# Side-chain swaps in a minibinder against a Desulfuromonas sorting domain protein

The target was the secretion system C-terminal sorting domain-containing protein from Desulfuromonas sp. SDB.

Target sequence: MGVEEEPFPQYPEYPNISIENISSGQVKISFIQSHEGNLNFSVYDLSGRIIDRPLEGFQDEGECSINLTGYRPGVYFYQIEIGEKDWRGKFQIF

Starting binder: MSLNERITELLKNKPFEEASEILEEFGKVAIKYAKKKNGKFTLPAIQEEKVGDKYKKVPLENLLNVDESIKNDPEFQKALEETFEKVKQ

Modelled complex:
Amino acid sequence: MGVEEEPFPQYPEYPNISIENISSGQVKISFIQSHEGNLNFSVYDLSGRIIDRPLEGFQDEGECSINLTGYRPGVYFYQIEIGEKDWRGKFQIF
Amino acid sequence: MSLNERITELLKNKPFEEASEILEEFGKVAIKYAKKKNGKFTLPAIQEEKVGDKYKKVPLENLLNVDESIKNDPEFQKALEETFEKVKQ
């Protein structure tokens, strides 16, 4: 008789977002989309105005990365929507 | 204790805005030494998940990671320790 256990999750339940800063000023956002679905990644300035939507549309599960260009150093807010799920936060470009 | 274990402990039970300010201080050090070494570093975003009508802080992972050339710079290591002392106040 086999023991059925839920396998160790390959992907986190939330988009664990990592911000890579390169000495040249290039910035890459990386995260893992745990399930395929429609995704909206929106970026806002400090006043709450949307300034960029670098990723939107249907995405397969897996690693996602976004190269940001034209951003000046500073603090930015974001929202990521995947299906009915919603996350928000902030990051900094140095 | 590893660098990221130390940062994790430092951020434990911190509110969203305070955790963001602390990570900003580490990022300021990291970018200085990334420029010195023509390297790169990563920090996480500070994140909340919407649960019903409320937001819940998401655990932080993959905290500060820097290129080996930066990690091995004794000036960087000194600046990290000074940053730890600064943010504990």
């Amino acid at each position: 008789m086999g023991v059925e256990e839920e396998p160790f999750p390959q992907y986190p339940e939330y988009p664990n977002i990592s911000i890579e800063n390169i000495s040249s000023g290039q910035v890459k956002i990386s995260f893992i989309q745990s399930h395929e679905g429609n995704l909206n990644f929106s970026v806002y300035d400090l006043s709450g105005r949307i300034i960029d939507r670098p990723l939107e549309g249907f995405q397969d599960e897996g690693e996602c990365s976004i190269n940001l260009t034209g951003y000046r150093p500073g603090v930015y807010f974001y929202q990521i929507e995947i299906g009915e799920k919603d996350w928000r936060g902030k990051f900094q470009i140095f | 204790m590893s660098l990221n274990e130390r940062i994790t402990e430092l951020l434990k039970n911190k509110p969203f805005e305070e955790a963001s300010e602390i990570l900003e201080e580490f990022g300021k050090v990291a970018i200085k030494y990334a420029k010195k070494k023509n390297g790169k570093f990563t920090l996480p975003a500070i994140q909340e998940e919407k649960v019903g009508d409320k937001y819940k802080k998401v655990p932080l992972e993959n905290l500060l990671n820097v290129d080996e050339s930066i990690k091995n710079d004794p000036e960087f290591q000194k600046a990290l320790e000074e940053t730890f002392e600064k943010v504990k106040q």

All structures and binding effects described here were computed, and none were measured.

## Trial 1: F41V, Q47D and E49K

With F41V, Q47D and E49K, the binder was far less likely to bind, by the model. Its strand residue Phe41 had rested against target Asn21 and Phe94, Gln47 had hydrogen-bonded to target Tyr78 and the Pro15 backbone, and Glu49 had leaned on target Trp87. The variant could not be placed reliably, so its contacts were unknown and no single swap could be blamed.

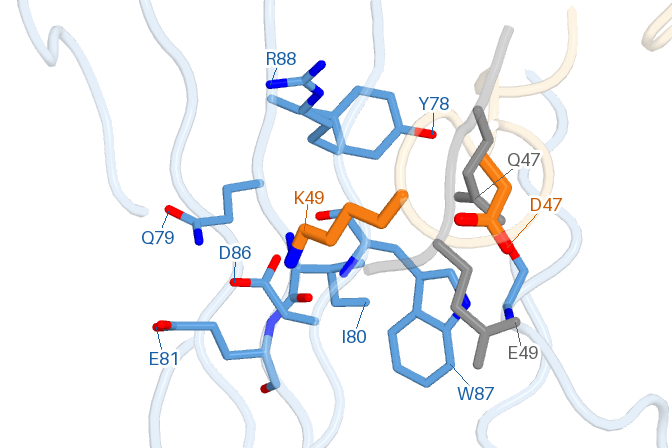
Q47D and E49K, overlaid on the earlier design's pose near target Tyr78 and Trp87, with old side chains gray, new ones orange and target residues blue. Only one of the repeated predictions is pictured each time, with dashes for its possible hydrogen bonds; the text counts only contacts that most of the models share.

## Trial 2: Q47L

Q47L ranked lower than the starting design. In the binder's second strand, leucine still touched target Tyr78 and Trp87 and also met Pro15, but it could not make glutamine's hydrogen bonds. Greasy contact apparently did not replace an amide at this site.

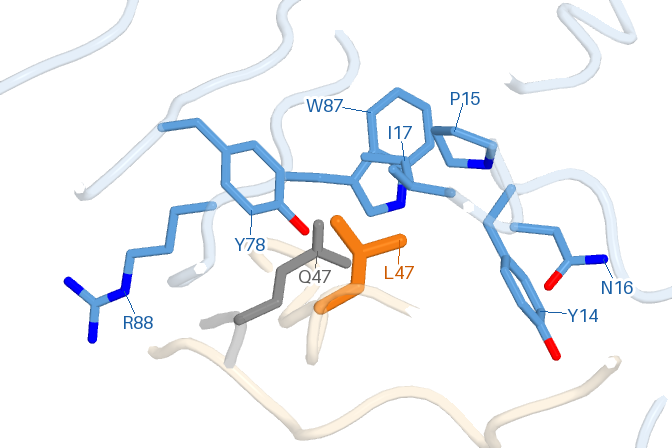
Q47L beside target Pro15, Tyr78 and Trp87.

## Trial 3: E61I

E61I was predicted to be damaging. The binder's loop residue Glu61 had hydrogen-bonded to target Asn16, whereas isoleucine simply lay against Asn16 and Tyr14. Although binder Pro59 gained a backbone hydrogen bond to Tyr14, the result suggested that this loop position preferred a polar side chain.

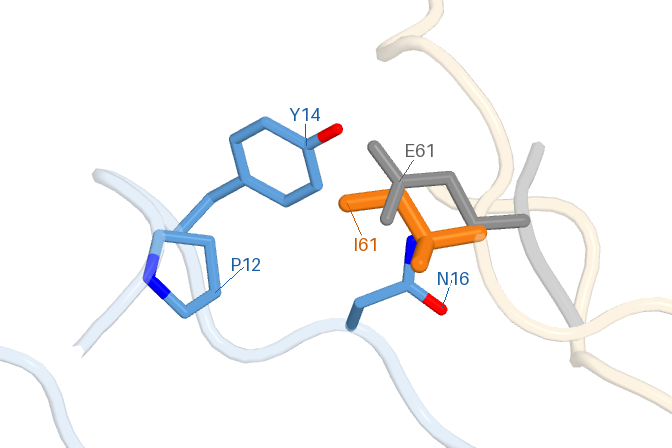
E61I with target Tyr14 and Asn16.

## Trial 4: N4S, E24Q and I31F

Together, N4S, E24Q and I31F were superior by the score and became the current lead. Binder position 4, in the first helix, had no lasting target contact either way. In the second helix, Glu24 had hydrogen-bonded to target Gln92, while Gln24 only grazed Gln92 and Val75. Phe31 took over isoleucine's contact with target Phe94.

Elsewhere, binder Asn62 gained a hydrogen bond to the target Ile17 backbone, while Gly39 and Ala45 lost backbone bonds. These mixed changes did not explain the gain or single out a swap.

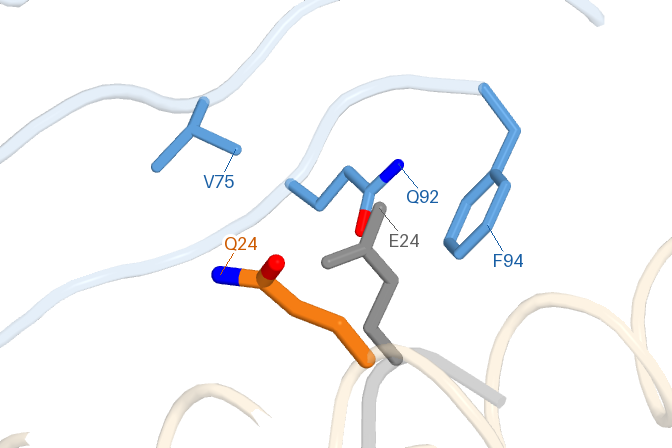
E24Q near target Val75, Gln92 and Phe94.

## Trial 5: P44G

P44G ranked higher and was carried into the current lead. Both residues at this binder loop position only brushed target Ile17 and Ile19. Binder Tyr55 gained contact with target Asp86, while Phe41 and Asn62 lost hydrogen bonds. Glycine may have let the link between the binder's strands settle more comfortably, though the contacts offered no clear cause.

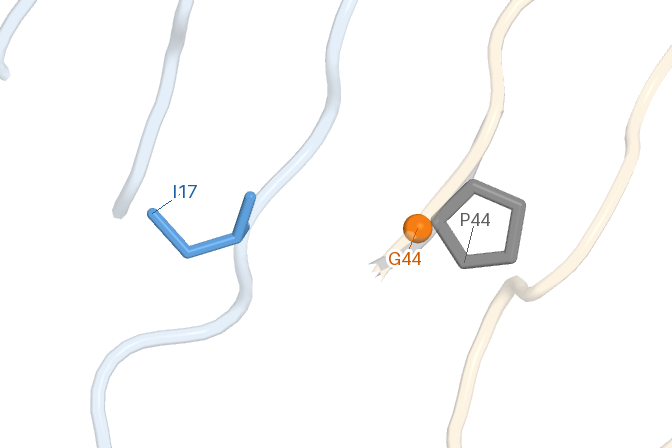
P44G next to target Ile17.

## Trial 6: Q47I

Q47I proved far inferior by the score. Isoleucine touched target Ile17 and Trp87 but gave up glutamine's hydrogen bonding, and both it and binder Ala45 were now out of contact with Tyr78. As with leucine, the missing amide was a likely cause, and branching close to the backbone may have worsened the fit.

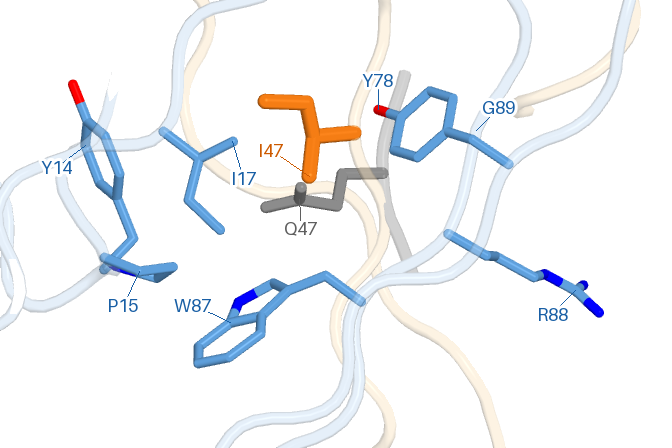
Q47I among target Ile17, Tyr78 and Trp87.

## Trial 7: A45G, K50Q and P59A

The combination of A45G, K50Q and P59A ranked below the current lead. Without alanine's methyl group, binder loop position 45 scarcely reached target Tyr78. Gln50 kept lysine's contacts with target Asp86, and Ala59 stayed against target Tyr14 but lost its backbone hydrogen bond there. Binder Gln47 also lost contact with target Trp87. Looser loops could have been responsible, but the swaps were not separated here.

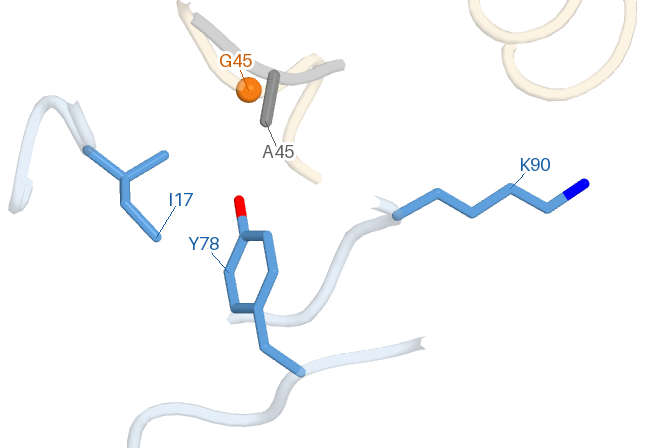
A45G beside target Ile17 and Tyr78.

## Trial 8: K40H, E49N and E61S

K40H, E49N and E61S left the binder less likely to bind, by the model. Its loop residue Lys40 had formed a salt bridge with target Glu20, which the shorter, mostly neutral histidine hardly reached. Asn49 stayed on target Trp87 and added a hydrogen bond to the Asp86 backbone. At position 61, serine bonded to target Asn16, where the current lead's glutamate had bonded to Tyr14. The lost charge pair was one plausible, untested cause.

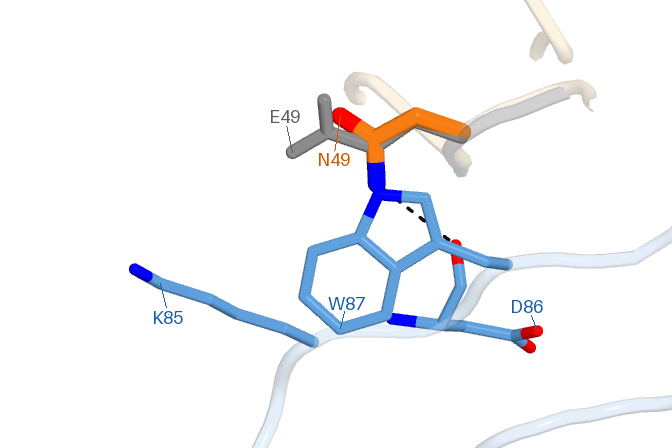
E49N with target Lys85, Asp86 and Trp87.

## Trial 9: F31E

F31E was predicted to be tolerated, ranking about level with the current lead, which was kept. Glutamate lay against target Phe94 as phenylalanine had, so this binder helix position did not seem to need a ring. Binder Glu49 gained a salt bridge with target Lys85, perhaps offsetting losses such as Tyr55's contacts with target Asp86.

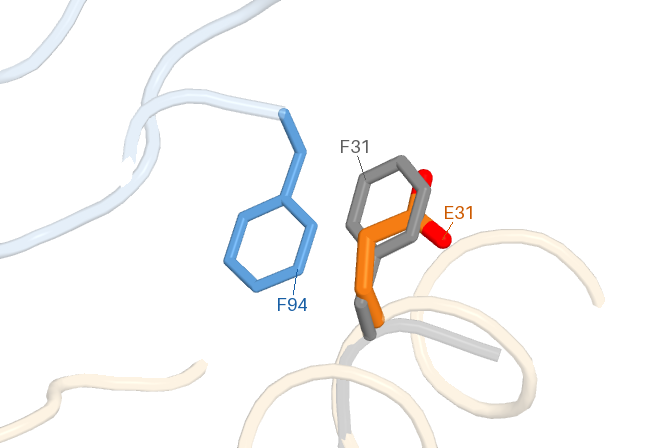
F31E against target Phe94.

## Trial 10: G27L

By the model, G27L made binding much less likely. Gly27, in the binder's second helix, had only skimmed target Phe94. Leucine pressed against that ring, but binder Gln24 lost contact with target Gln92 and Tyr55 with Asp86. The helix probably needed the clearance that glycine provided.

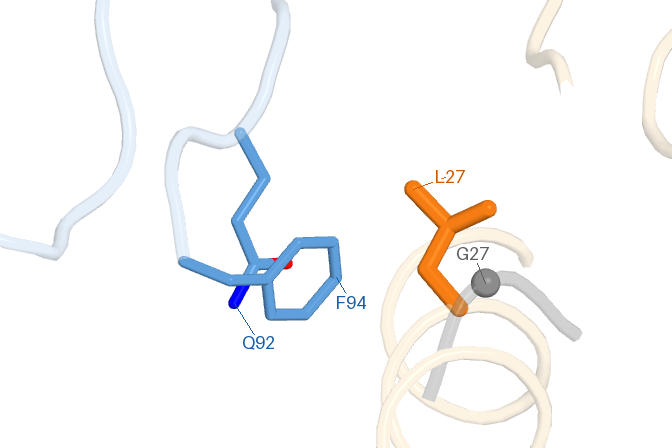
G27L near target Gln92 and Phe94.

## Trial 11: K50Q

K50Q alone was predicted to be advantageous and joined the current lead. In the binder's second strand, glutamine kept both the backbone pairing and the side-chain contact with target Asp86. Binder Thr42 gained contact with target Ile19, and Pro59 and Glu61 traded hydrogen bonds to Tyr14 for contacts with Asn16. Nothing local explained the gain, but it suggested that the loss in trial 7 involved A45G, P59A or both.

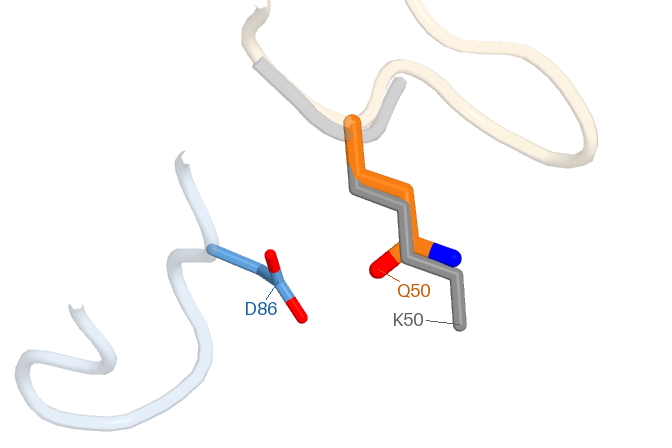
K50Q beside target Asp86.

## Trial 12: E48L

E48L ranked far lower than the current lead. The binder's strand residue Glu48 had held target Arg88 through both backbone pairing and a salt bridge. Leucine kept only the pairing, and a new hydrogen bond from binder Tyr55 to Arg88 did not compensate. With Tyr55 in place, the arginine appeared to favor an acidic partner.

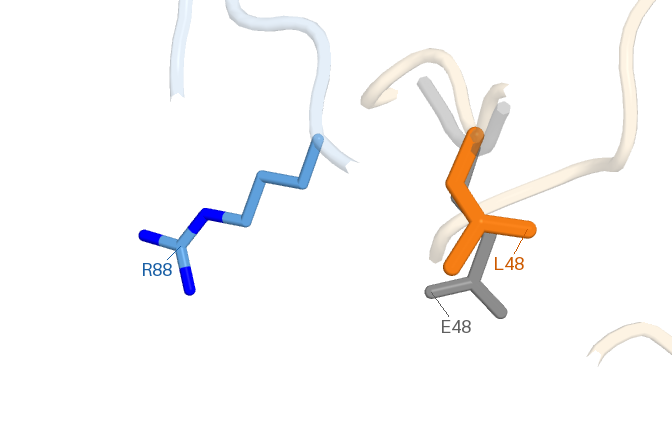
E48L opposite target Arg88.

## Trial 13: L43F

L43F came out inferior by the score. In the binder's first strand, phenylalanine kept leucine's backbone bond to target Ile19 and its contact with Phe94, and added packing against Ile19. However, binder Pro59 and Glu61 lost their contacts with target Asn16. The larger ring may have nudged the interface at a distant loop's expense.

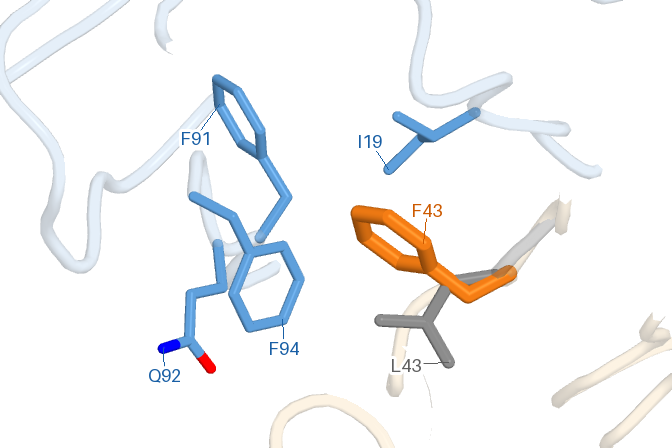
L43F among target Ile19, Gln92 and Phe94.

## Trial 14: K28L

K28L was predicted to be severely damaging. Lys28, in the binder's second helix, had made only glancing contact with target Gln92 and Phe94. Leucine settled on Phe94, but the binder shifted, and its Gln24, Gln47 and Tyr55 lost packing against target Val75, Trp87 and Asp86, respectively. As at position 27, a new hydrophobic contact seemed to cost more than it gave.

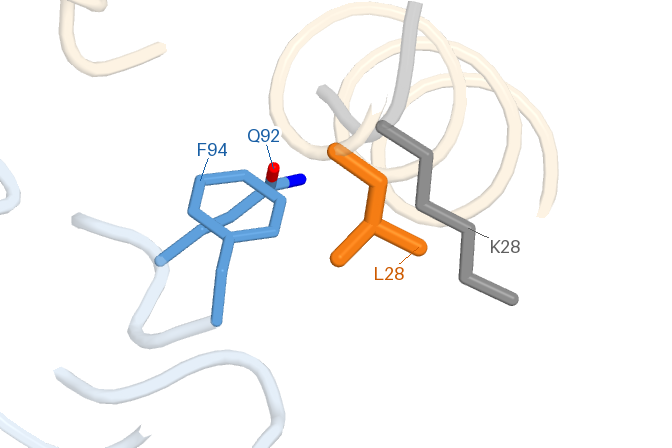
K28L near target Gln92 and Phe94.

## Trial 15: P59S

With P59S, the binder ranked lower. Serine retained proline's contact with target Tyr14, but its backbone hydrogen bond went to Tyr14 instead of Asn16, and binder Glu61 lost touch with Asn16. Proline's rigid ring may have helped hold this binder loop in shape.

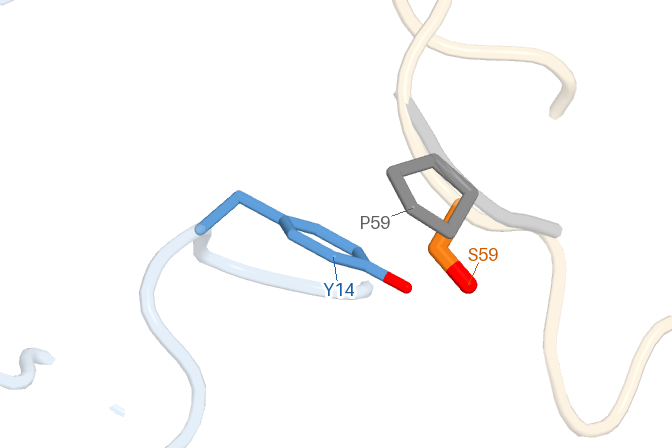
P59S against target Tyr14.

## Trial 16: Q24V, L43Y and Y55S

Q24V, L43Y and Y55S together made little difference by the score, and the current lead stayed. Binder Val24 kept contact with target Gln92 but not Val75. Tyr43 preserved leucine's contacts, added packing on Ile19 and Gln92, and hydrogen-bonded to the Gln92 backbone, which phenylalanine's side chain could not do. In the binder's third strand, Ser55 gave up tyrosine's contacts with target Asp86 and Arg88, and the Glu48 salt bridge also disappeared. Gains and losses may have cancelled.

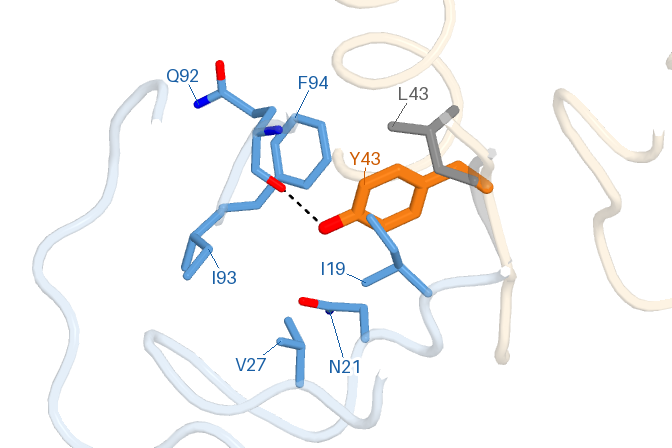
L43Y among target Ile19, Gln92 and Phe94.

## The final design

The best design overall came from trial 11 and carried N4S, E24Q, I31F, P44G and K50Q. It ranked far higher than the start, with a confidently predicted interface.

Final binder: MSLSERITELLKNKPFEEASEILQEFGKVAFKYAKKKNGKFTLGAIQEEQVGDKYKKVPLENLLNVDESIKNDPEFQKALEETFEKVKQ

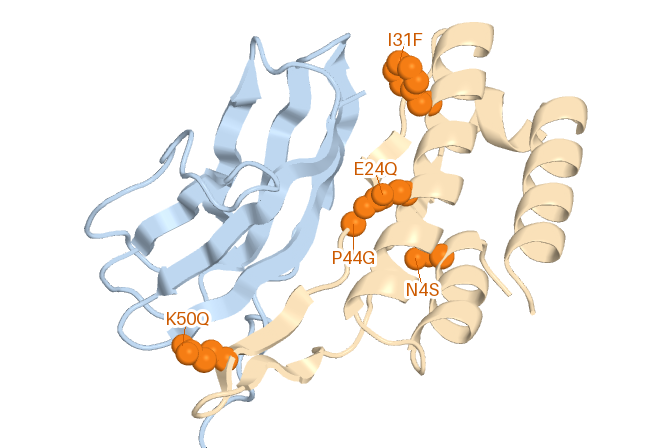
The final complex, with the target pale blue, the binder pale orange and side chains that differ from the start as orange spheres.

## What this target wants from a binder

The predictions favored backbone pairing along two target strands: binder Phe41 and Leu43 with target Asn21 and Ile19, and binder Glu48 and Gln50 with target Arg88 and Asp86. The strongest side-chain preferences there were glutamine at 47, bonding to target Tyr78 beside Trp87, and glutamate at 48, facing Arg88. Hydrophobic replacements at either ranked lower. Binder Glu17 also paired with target Lys90, though it was never varied.

Around target Phe94, the model favored restraint: glycine at binder position 27, lysine over leucine at 28, and leucine over phenylalanine at 43, where tyrosine was tried only alongside other swaps. Position 31 accepted either phenylalanine or glutamate.

Elsewhere in the binder, the predictions preferred glycine at 44, glutamine over lysine at 50, and Pro59 and Glu61 beside target Tyr14 and Asn16. They argued against trading polar partners for hydrophobic contact and against crowding Phe94.